Reading a Charged Interface: Mutations on a Three-Helix Minibinder

The target is a PRC-barrel domain-containing protein from Sphingomonadaceae, and the sequence shown may be only one domain of it. The surface the binder covers is strongly acidic. One target helix presents D26, E29, D30, E33 and E37, with the positive R34 among them. Beyond it lie E59, D61, E69, D72, E92 and D115, and a loop carries D93, S94, H95 and D97.

Target sequence: MNRALFALACSAVLITGCNRADSPSDIAEDKVERDAEAAAAAAGPTPAALGLTEVQLLEADLVGGNGVELGDVKSLVRGADGSVSQLLIEIEDSHPDKFVHVPVAGLQVVRKGNDTDLSTTMTKEQLNALPAVDLTKTQGASGT

The binder is a 93-residue minibinder built from three helices.

Starting binder sequence: NRELNIMMIRIIELLLEIIKDSKSPKFKRLRRILRRIKRRARRGEPVTLEDIRILPRAIRQVKREFYDEFGKRIREIKFLLKRLRKRFRRALQ

Modelled complex:
Amino acid sequence: MNRALFALACSAVLITGCNRADSPSDIAEDKVERDAEAAAAAAGPTPAALGLTEVQLLEADLVGGNGVELGDVKSLVRGADGSVSQLLIEIEDSHPDKFVHVPVAGLQVVRKGNDTDLSTTMTKEQLNALPAVDLTKTQGASGT
Amino acid sequence: NRELNIMMIRIIELLLEIIKDSKSPKFKRLRRILRRIKRRARRGEPVTLEDIRILPRAIRQVKREFYDEFGKRIREIKFLLKRLRKRFRRALQ
């Protein structure tokens, strides 16, 4: 209950607000990650795709044929029926960060004890050729 | 879990080394946050989900500014974070 809390209650008019200190892409990526975590927790043990739960999908790496890491699963993309049809993938070692949509169809589950990964036949070059996803774009989900 | 605390401390120490001399207000705040988590972990306090959620954000901010000089170190930190997240999830079972 300190003075700083009350001063920030009117922060809507501050010119140098949090949005300028944090980049729009940082804000968007944080939201994507938080939303994906919340949805996975709500879905619980129910398989979502490839026989895996949403948590298992979010924890998986996208790997190539030799097991080389190609990217990380950042969120799940659902169709209108609620089924998971694509994955939002951050391409490994991309700079600046690059995100692409990868269909779940054609991916293979690779299980090794406690770890589960998703194998693709795509090369890193092919992944980089996919259209970049701009995380700052608003989804229309909250619309009526 | 003592192993989670050791892993957390290691990731934080690597991040702090990269940003130790930055005068940016953003990285001054990040150092303060990271040092607080490190102190709690050193005292044996449990690693929380909130603590872990800070690390992806920290890595993105550090990568944007320091990739050219510290790209290899940043990749190592990302690898350690993946291991920490997997172990944290298993510890919740």

Helix 3 of the binder makes the starting contacts, mostly through R and K side chains. R60 forms salt bridges with the target's D26, E29, D30 and E33; R64 pairs with D26, R75 with D93, R89 with E59, and K86 and R90 with D115. K82 reaches D61, E69, D72 and E92, while Y67 lies against H95. Every structure here, and every effect of a mutation, is inferred by a computer model rather than measured, so whether any of these designs really binds is unknown.

Each mutant below is compared with the baseline, the best design so far. The baseline is at first the starting design.

1. What happens when E becomes A at position 65, in binder helix 3? Prediction: predicted affinity falls sharply, and the baseline stays. E65 has no lasting contact with the target, and the model cannot place the mutant reliably, so no new contacts can be read. The loss of a negative charge is clear, but the contacts leave the size of the drop unexplained.

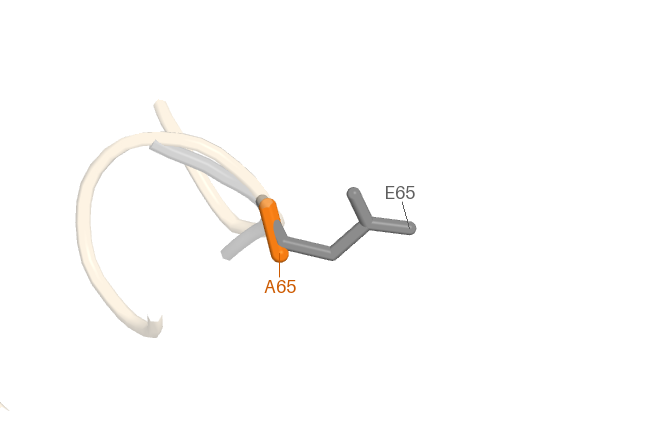
Close-up of E65A, the mutant laid onto the baseline's pose, with no target residue close enough to be drawn. Throughout, dashed lines are the polar contacts of just the one model drawn; the text follows the consensus of the predictions, so the two can differ.

2. How does the baseline respond to three mutations together: R to I at position 32 (helix 2), E to A at position 65 and R to H at position 90 (both helix 3)? Prediction: predicted affinity falls, and the baseline is kept. R90 had a salt bridge with the target's D115 and a side-chain H-bond to the backbone of N114; H90 keeps neither. Positions 32 and 65 touch nothing before or after. The binder also shifts, and K63 gains a salt bridge with the target's E90. Losing the charge pair at D115 probably hurts, but the three effects cannot be separated.

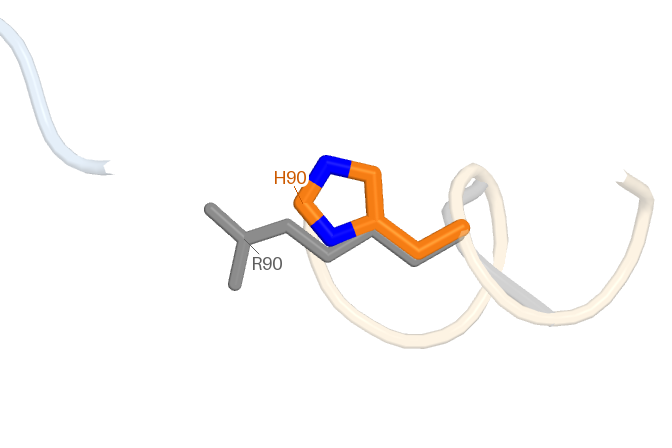
Close-up of R90H, the old binder laid onto the new pose, with no target residue close enough to be drawn.

3. Does K to I at position 28, in helix 2, matter to the interface? Prediction: predicted affinity rises, and this mutant becomes the baseline. Neither K28 nor I28 makes a lasting contact with the target. The one recorded gain is elsewhere, where the binder's K86 now lies against the target's E59. The mutation swaps a charged side chain for a nonpolar one, but the contacts do not show why that helps.

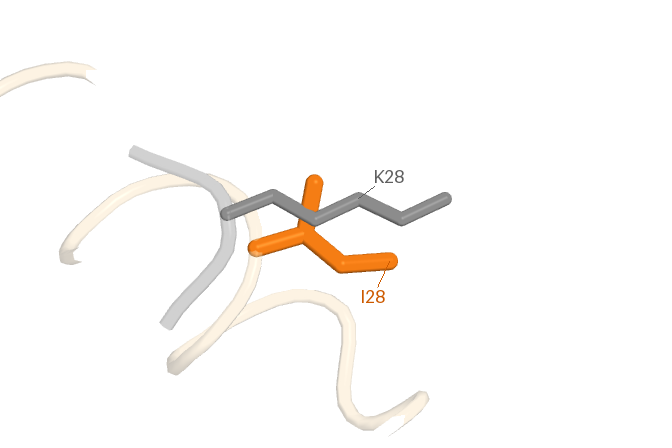
Close-up of K28I, with no target residue close enough to be drawn.

4. Can the charged R at position 53, in helix 3, be replaced by nonpolar I? Prediction: predicted affinity is about unchanged, so the baseline stays. R53 lies against the target's R34 and pairs with E37; I53 keeps the first contact and loses the salt bridge. Elsewhere, R60 loses its H-bond to the backbone of D26, K63 its contact with H95, and Y67 its H-bond to D93. A nonpolar side chain may suit the spot beside R34 well enough to offset the lost charge pair.

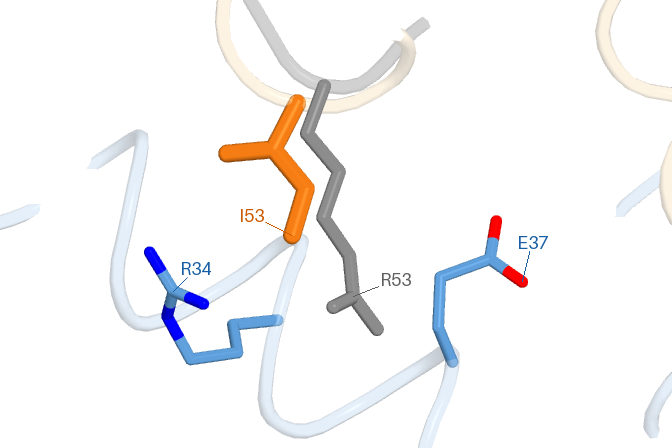
Close-up of R53I, with the target's R34 and E37 drawn.

5. What do A to L at position 58 and R to K at position 85, both in helix 3, do as a pair? Prediction: predicted affinity falls, and the baseline is unchanged. R85 pairs with the target's E33 while sitting near the like-charged K74; K85 holds no lasting contact here. Position 58 touches nothing in either form. Y67 gains an H-bond to the backbone of D93 and R89 now rests against V55, yet these do not rescue the mutant. As K is still positive, the larger side chain at position 58 may share the blame, but the pair leaves this open.

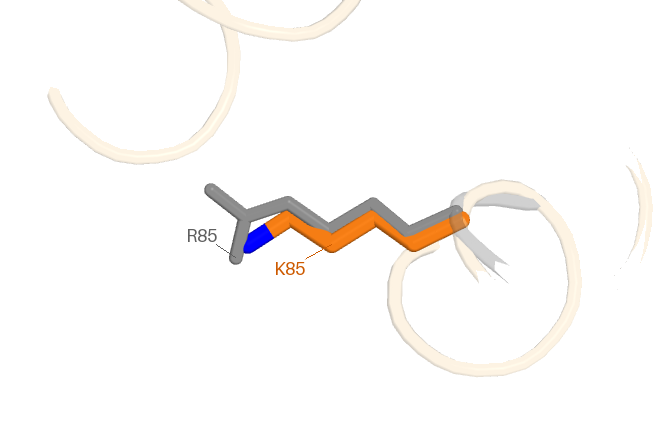
Close-up of R85K, the old binder laid onto the new pose, with no target residue close enough to be drawn.

6. How much rests on three neighboring positive residues of helix 3, if K82 becomes L, R85 becomes A and K86 becomes S? Prediction: predicted affinity drops heavily, and the baseline holds. In the baseline, K82 pairs with the target's D61, E69 and D72, R85 with E33, and K86 with D115 while also touching E59. The mutant has no reliable placement, so its contacts cannot be described. Removing three positive charges from an acidic surface is the likely cause, though no single mutation can be singled out.

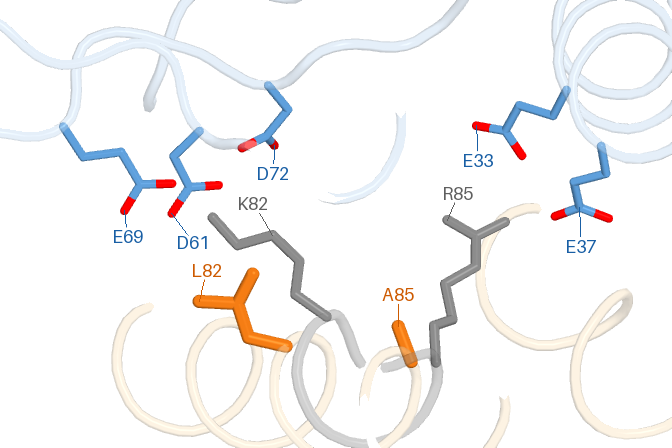
Close-up of K82L and R85A, the mutant laid onto the baseline's pose, with the target's E33, E37, D61, E69 and D72 drawn.

7. What if I becomes L at position 6 (helix 1) and R becomes D at position 64 (helix 3)? Prediction: predicted affinity falls, leaving the baseline as it was. R64 has an H-bond to the target's S25 and a salt bridge with D26; D64 has only slight contact with H95. R60 also loses its H-bond to the backbone of D26. Position 6 touches nothing before or after. The reversed charge at position 64 is the likelier cause, since a negative side chain cannot pair with D26, but the two mutations are not tested apart.

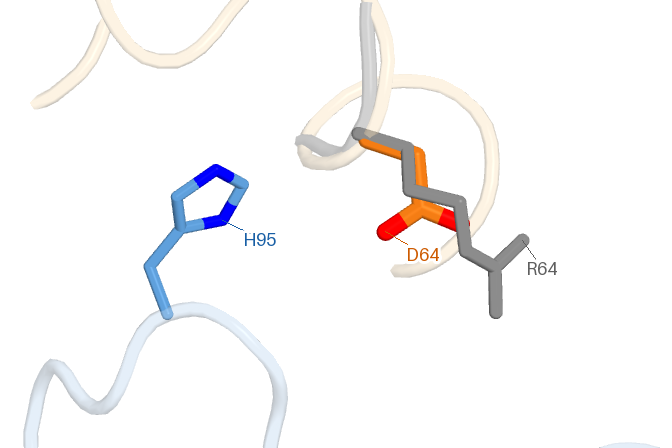
Close-up of R64D, the old binder laid onto the new pose, with the target's H95 drawn.

8. Does R to I at position 53 fare differently when D also becomes S at position 51, both in helix 3? Prediction: predicted affinity falls, and the baseline stays. As before, I53 lies against the target's R34 and lacks R53's salt bridge with E37. Position 51 has no lasting contact in either form. R60 gains a salt bridge with E33, while K63 loses H95. Since the position 53 mutation alone is about neutral, the added D51 change seems costly, but the contacts do not say how.

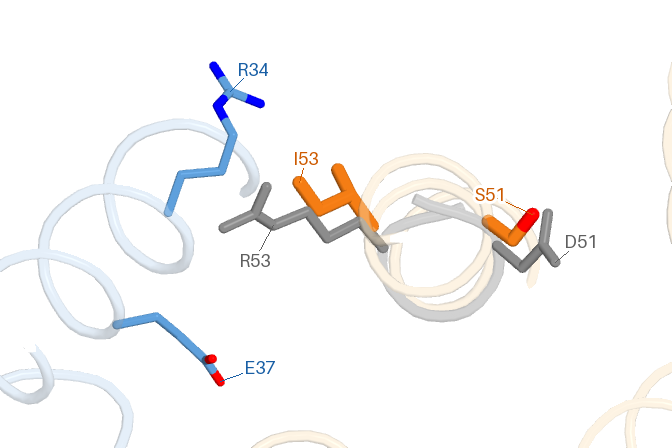
Close-up of R53I and D51S, with the target's R34 and E37 drawn.

9. What follows from Y to F at position 67, R to M at position 75 and R to I at position 90, all in helix 3? Prediction: predicted affinity falls by a large margin, and the baseline is retained. Y67 lies against the target's H95 and has an H-bond to D93; R75 pairs with D93; R90 pairs with D115 and H-bonds to the backbone of N114. The model finds no dependable position for the mutant. F keeps the aromatic ring but loses the hydroxyl, while M and I lose positive charge; together these losses probably weaken the fit to the acidic surface.

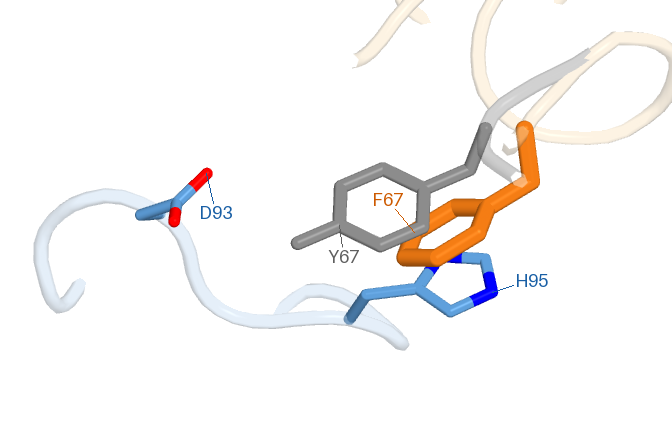
Close-up of Y67F, the mutant laid onto the baseline's pose, with the target's D93 and H95 drawn.

10. What happens with R to K at position 60, R to E at position 75 and K to D at position 86, all in helix 3? Prediction: a steep fall in predicted affinity, with the baseline kept. R60 pairs with the target's D26, E29 and D30, R75 with D93, and K86 with D115. The mutant's placement is too uncertain to read new contacts. K60 is still positive, so the two charge reversals facing D93 and D115 are the likelier problem, though the three mutations are not separated.

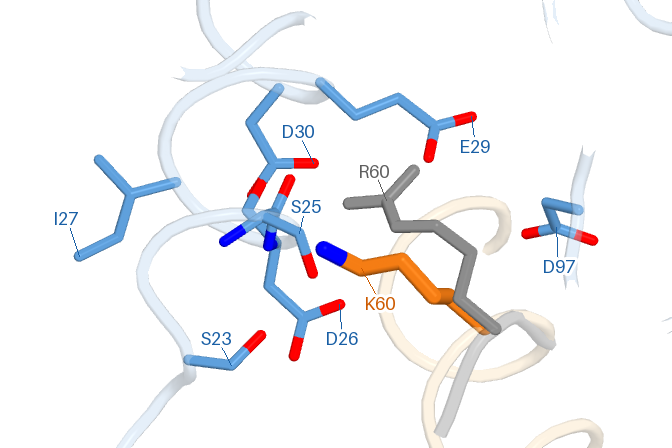
Close-up of R60K, the mutant laid onto the baseline's pose, with the target's S23, S25, D26, I27, E29, D30 and D97 drawn.

11. Is K at position 26, in helix 2, replaceable by L? Prediction: predicted affinity stays about level, so the mutation is not carried forward. Neither side chain has a lasting contact with the target. R85, in helix 3, loses its salt bridge with E33, yet the outcome hardly moves. That pairing may therefore matter little by itself.

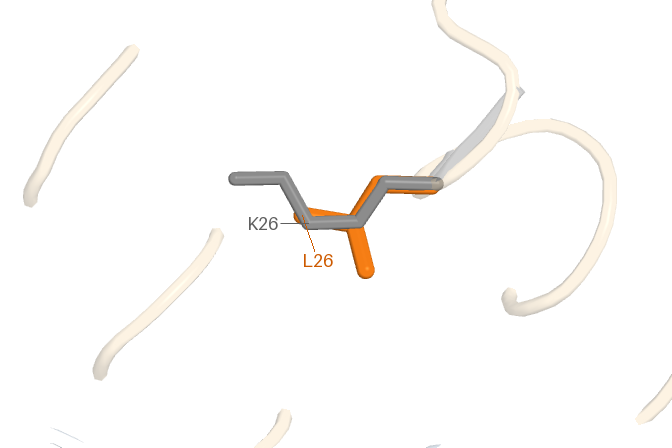
Close-up of K26L, the old binder laid onto the new pose, with no target residue close enough to be drawn.

12. What does R to I at position 53 do alongside R to K at position 85, both in helix 3? Prediction: predicted affinity rises, and the double mutant is the new baseline. R53 lay against the target's R34 and paired with E37; I53 now lies against D30, E33 and R34. K85 keeps R85's salt bridge with E33, as well as its nearness to K74. Nearby, L49 comes to rest against E37 and E50 pairs with R34. The broader contact around I53 may explain the gain, but the credit belongs to the pair.

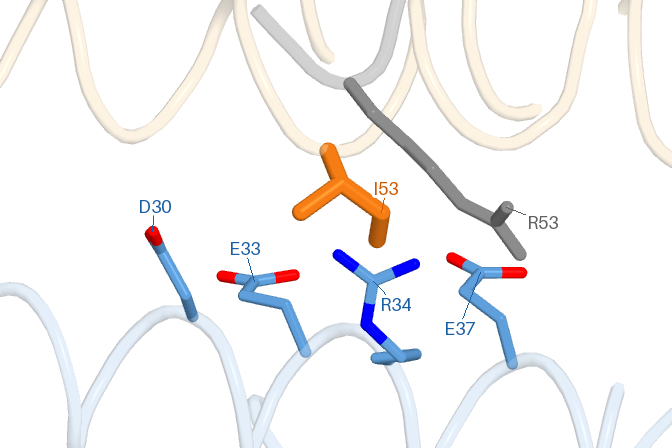
Close-up of R53I, with the target's D30, E33, R34 and E37 drawn.

13. Can helix 3 accept R to H at position 64, K to N at position 86 and R to M at position 89? Prediction: predicted affinity falls far below the baseline, which remains. R64 pairs with the target's D26 and H-bonds to S25, K86 pairs with D115, and R89 pairs with E37 and E59 while lying against V55. No trustworthy placement emerges for the mutant. The likely reason is lost positive charge facing several acids, but the three shares are unknown.

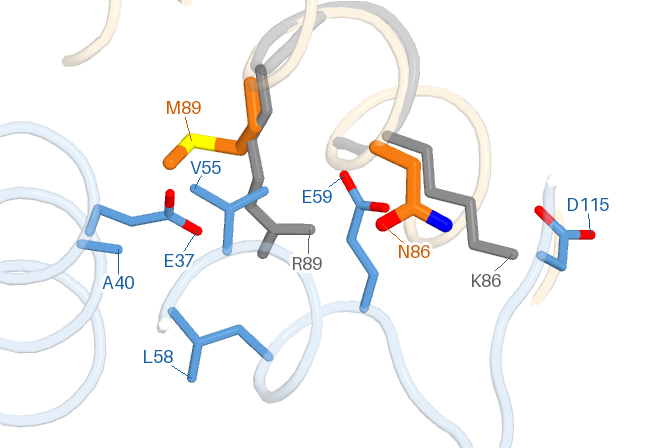
Close-up of R89M and K86N, the mutant laid onto the baseline's pose, with the target's E37, A40, V55, L58, E59 and D115 drawn.

14. With I now at position 53, does K do as well there? Prediction: predicted affinity falls heavily, and I53 stays in the baseline. I53 lies against the target's D30, E33 and R34; K53 has only a faint contact with E37. L49 loses E37, E50 loses its salt bridge with R34, and K82 no longer lies against D72. This is a single mutation, so the fall is its own: K probably gives up the nonpolar contact without gaining a firm charge pair.

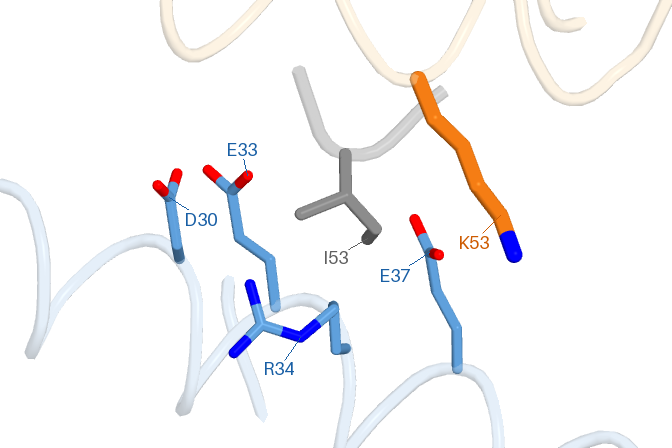
Close-up of I53K, with the target's D30, E33, R34 and E37 drawn.

15. How do E to D at position 50 and K to Y at position 78, both in helix 3, perform together? Prediction: predicted affinity falls, and the baseline is unaltered. E50 pairs with the target's R34 and K78 with E90; neither D50 nor Y78 has a lasting contact. D has the same charge as E but is shorter, and Y has no positive charge, so both pairings are probably missed. Their separate costs are unknown.

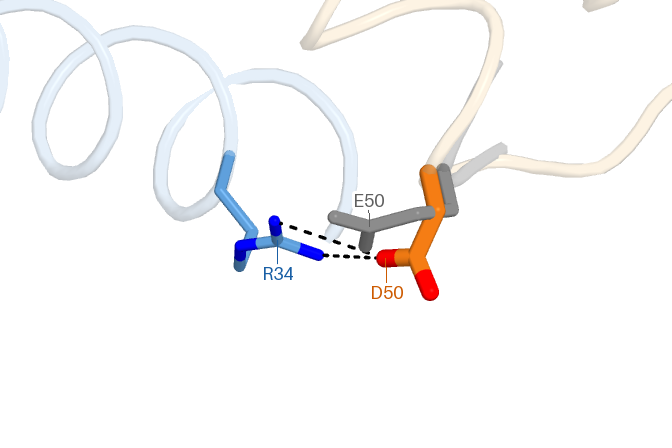
Close-up of E50D, with the target's R34 drawn.

16. What is the effect of R to E at position 42 (helix 2), R to D at position 64 and R to K at position 75 (both helix 3)? Prediction: predicted affinity plunges, and the baseline stands. R64's salt bridge with the target's D26 gives way to D64 sitting near that same acid. K75 keeps the salt bridge with D93 but not R75's closer contact, and position 42 touches nothing in either form. Repulsion between D64 and D26 is the most plausible cause, though the other mutations may add to it.

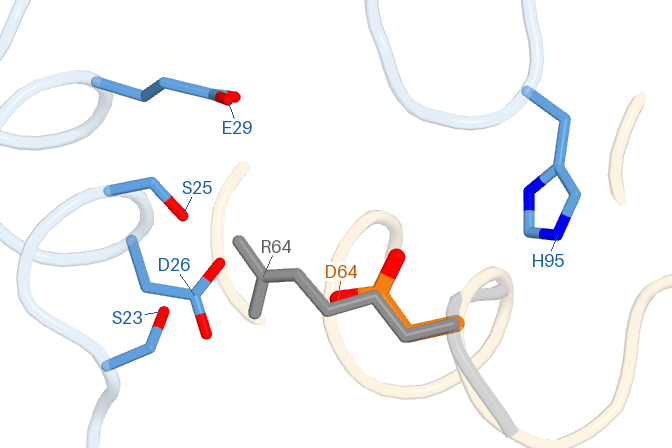
Close-up of R64D, with the target's S23, S25, D26, E29 and H95 drawn.

17. What do N to S at position 1 (the starting loop), M to L at position 7 (helix 1) and F to E at position 79 (helix 3) bring? Prediction: predicted affinity rises, and all three mutations enter the baseline. Positions 1 and 7 have no lasting contact before or after. F79 had none either, while E79 sits near the like-charged E69 and E92 of the target. Y67 gains an H-bond to the backbone of D93, and K82 loses its contact with D72. The contacts do not account for the gain, and no one mutation can claim it.

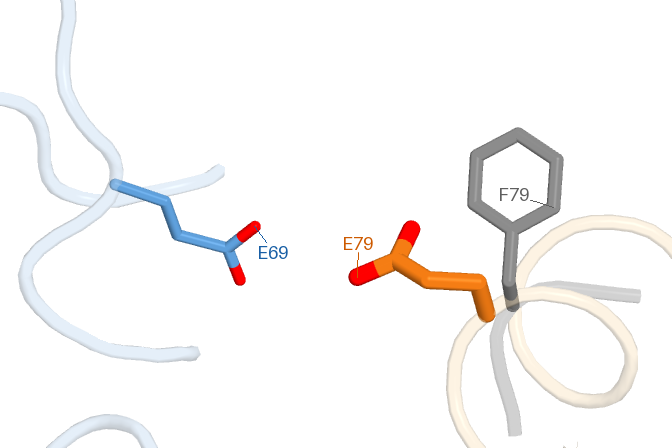
Close-up of F79E, with the target's E69 drawn.

18. And what of P to G at position 56 and L to N at position 92, both in helix 3? Prediction: predicted affinity rises again, and this mutant becomes the baseline. P56 lay against the target's E33, a contact G56 lacks; position 92 touches nothing in either form. Elsewhere, R57 now lies against D26, K78 pairs with D72, and K82 regains its contact with D72. These added contacts between positive side chains and acids may outweigh the lost one, but the two mutations share the credit.

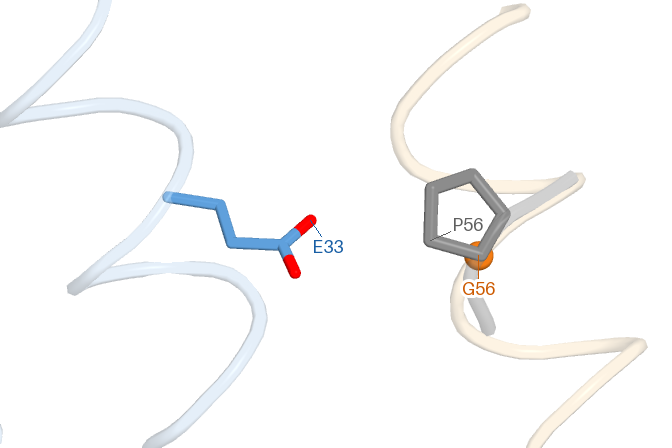
Close-up of P56G, with the target's E33 drawn.

The last baseline is the best design overall, with predicted affinity far above the start. It carries S1, L7, I28, I53, G56, K85, E79 and N92.

Final binder sequence: SRELNILMIRIIELLLEIIKDSKSPKFIRLRRILRRIKRRARRGEPVTLEDIIILGRAIRQVKREFYDEFGKRIREIKELLKRLKKRFRRANQ

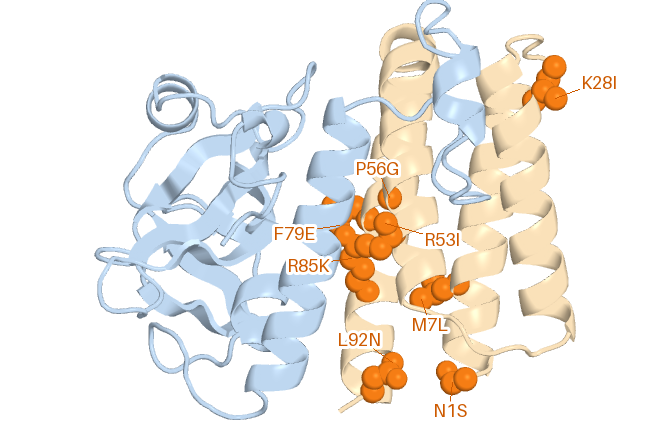
The whole final complex, with the target pale blue, the binder pale orange and the side chains that differ from the start shown as orange spheres.

What does this target want from a binder? The predictions favor a helix rich in positive side chains, set against the target's acids. In the final model, R57, R60 and R64 serve the patch around D26; K63 and R75 serve the loop acids D97 and D93; K78, K82, K85, K86, R89 and R90 serve the acids beyond. Every mutant that removes or reverses charge at position 64, 75, 86 or 90 is predicted to be worse, but always in company, so the cost of each position is uncertain. Position 85 works as R or K, depending on what accompanies it. Positions 57 and 63 are never changed, so their importance rests on contacts alone.

The surface is not uniformly a place for positive charge. Position 53 favors nonpolar I in the final setting, and K there is clearly predicted to be worse. Position 50 suits E, which can pair with the target's R34. Position 67 offers an aromatic ring to H95 and a hydroxyl, though its F version is tested only with other changes.

Avoid placing negative side chains opposite D26, D93 or D115, and avoid stripping several positive charges at once. E79 shows that a negative residue near acids is not always penalized, at least in its group. Finally, residues without contacts still deserve care: E65 is best kept, and I28 is favored, for reasons the contacts do not reveal.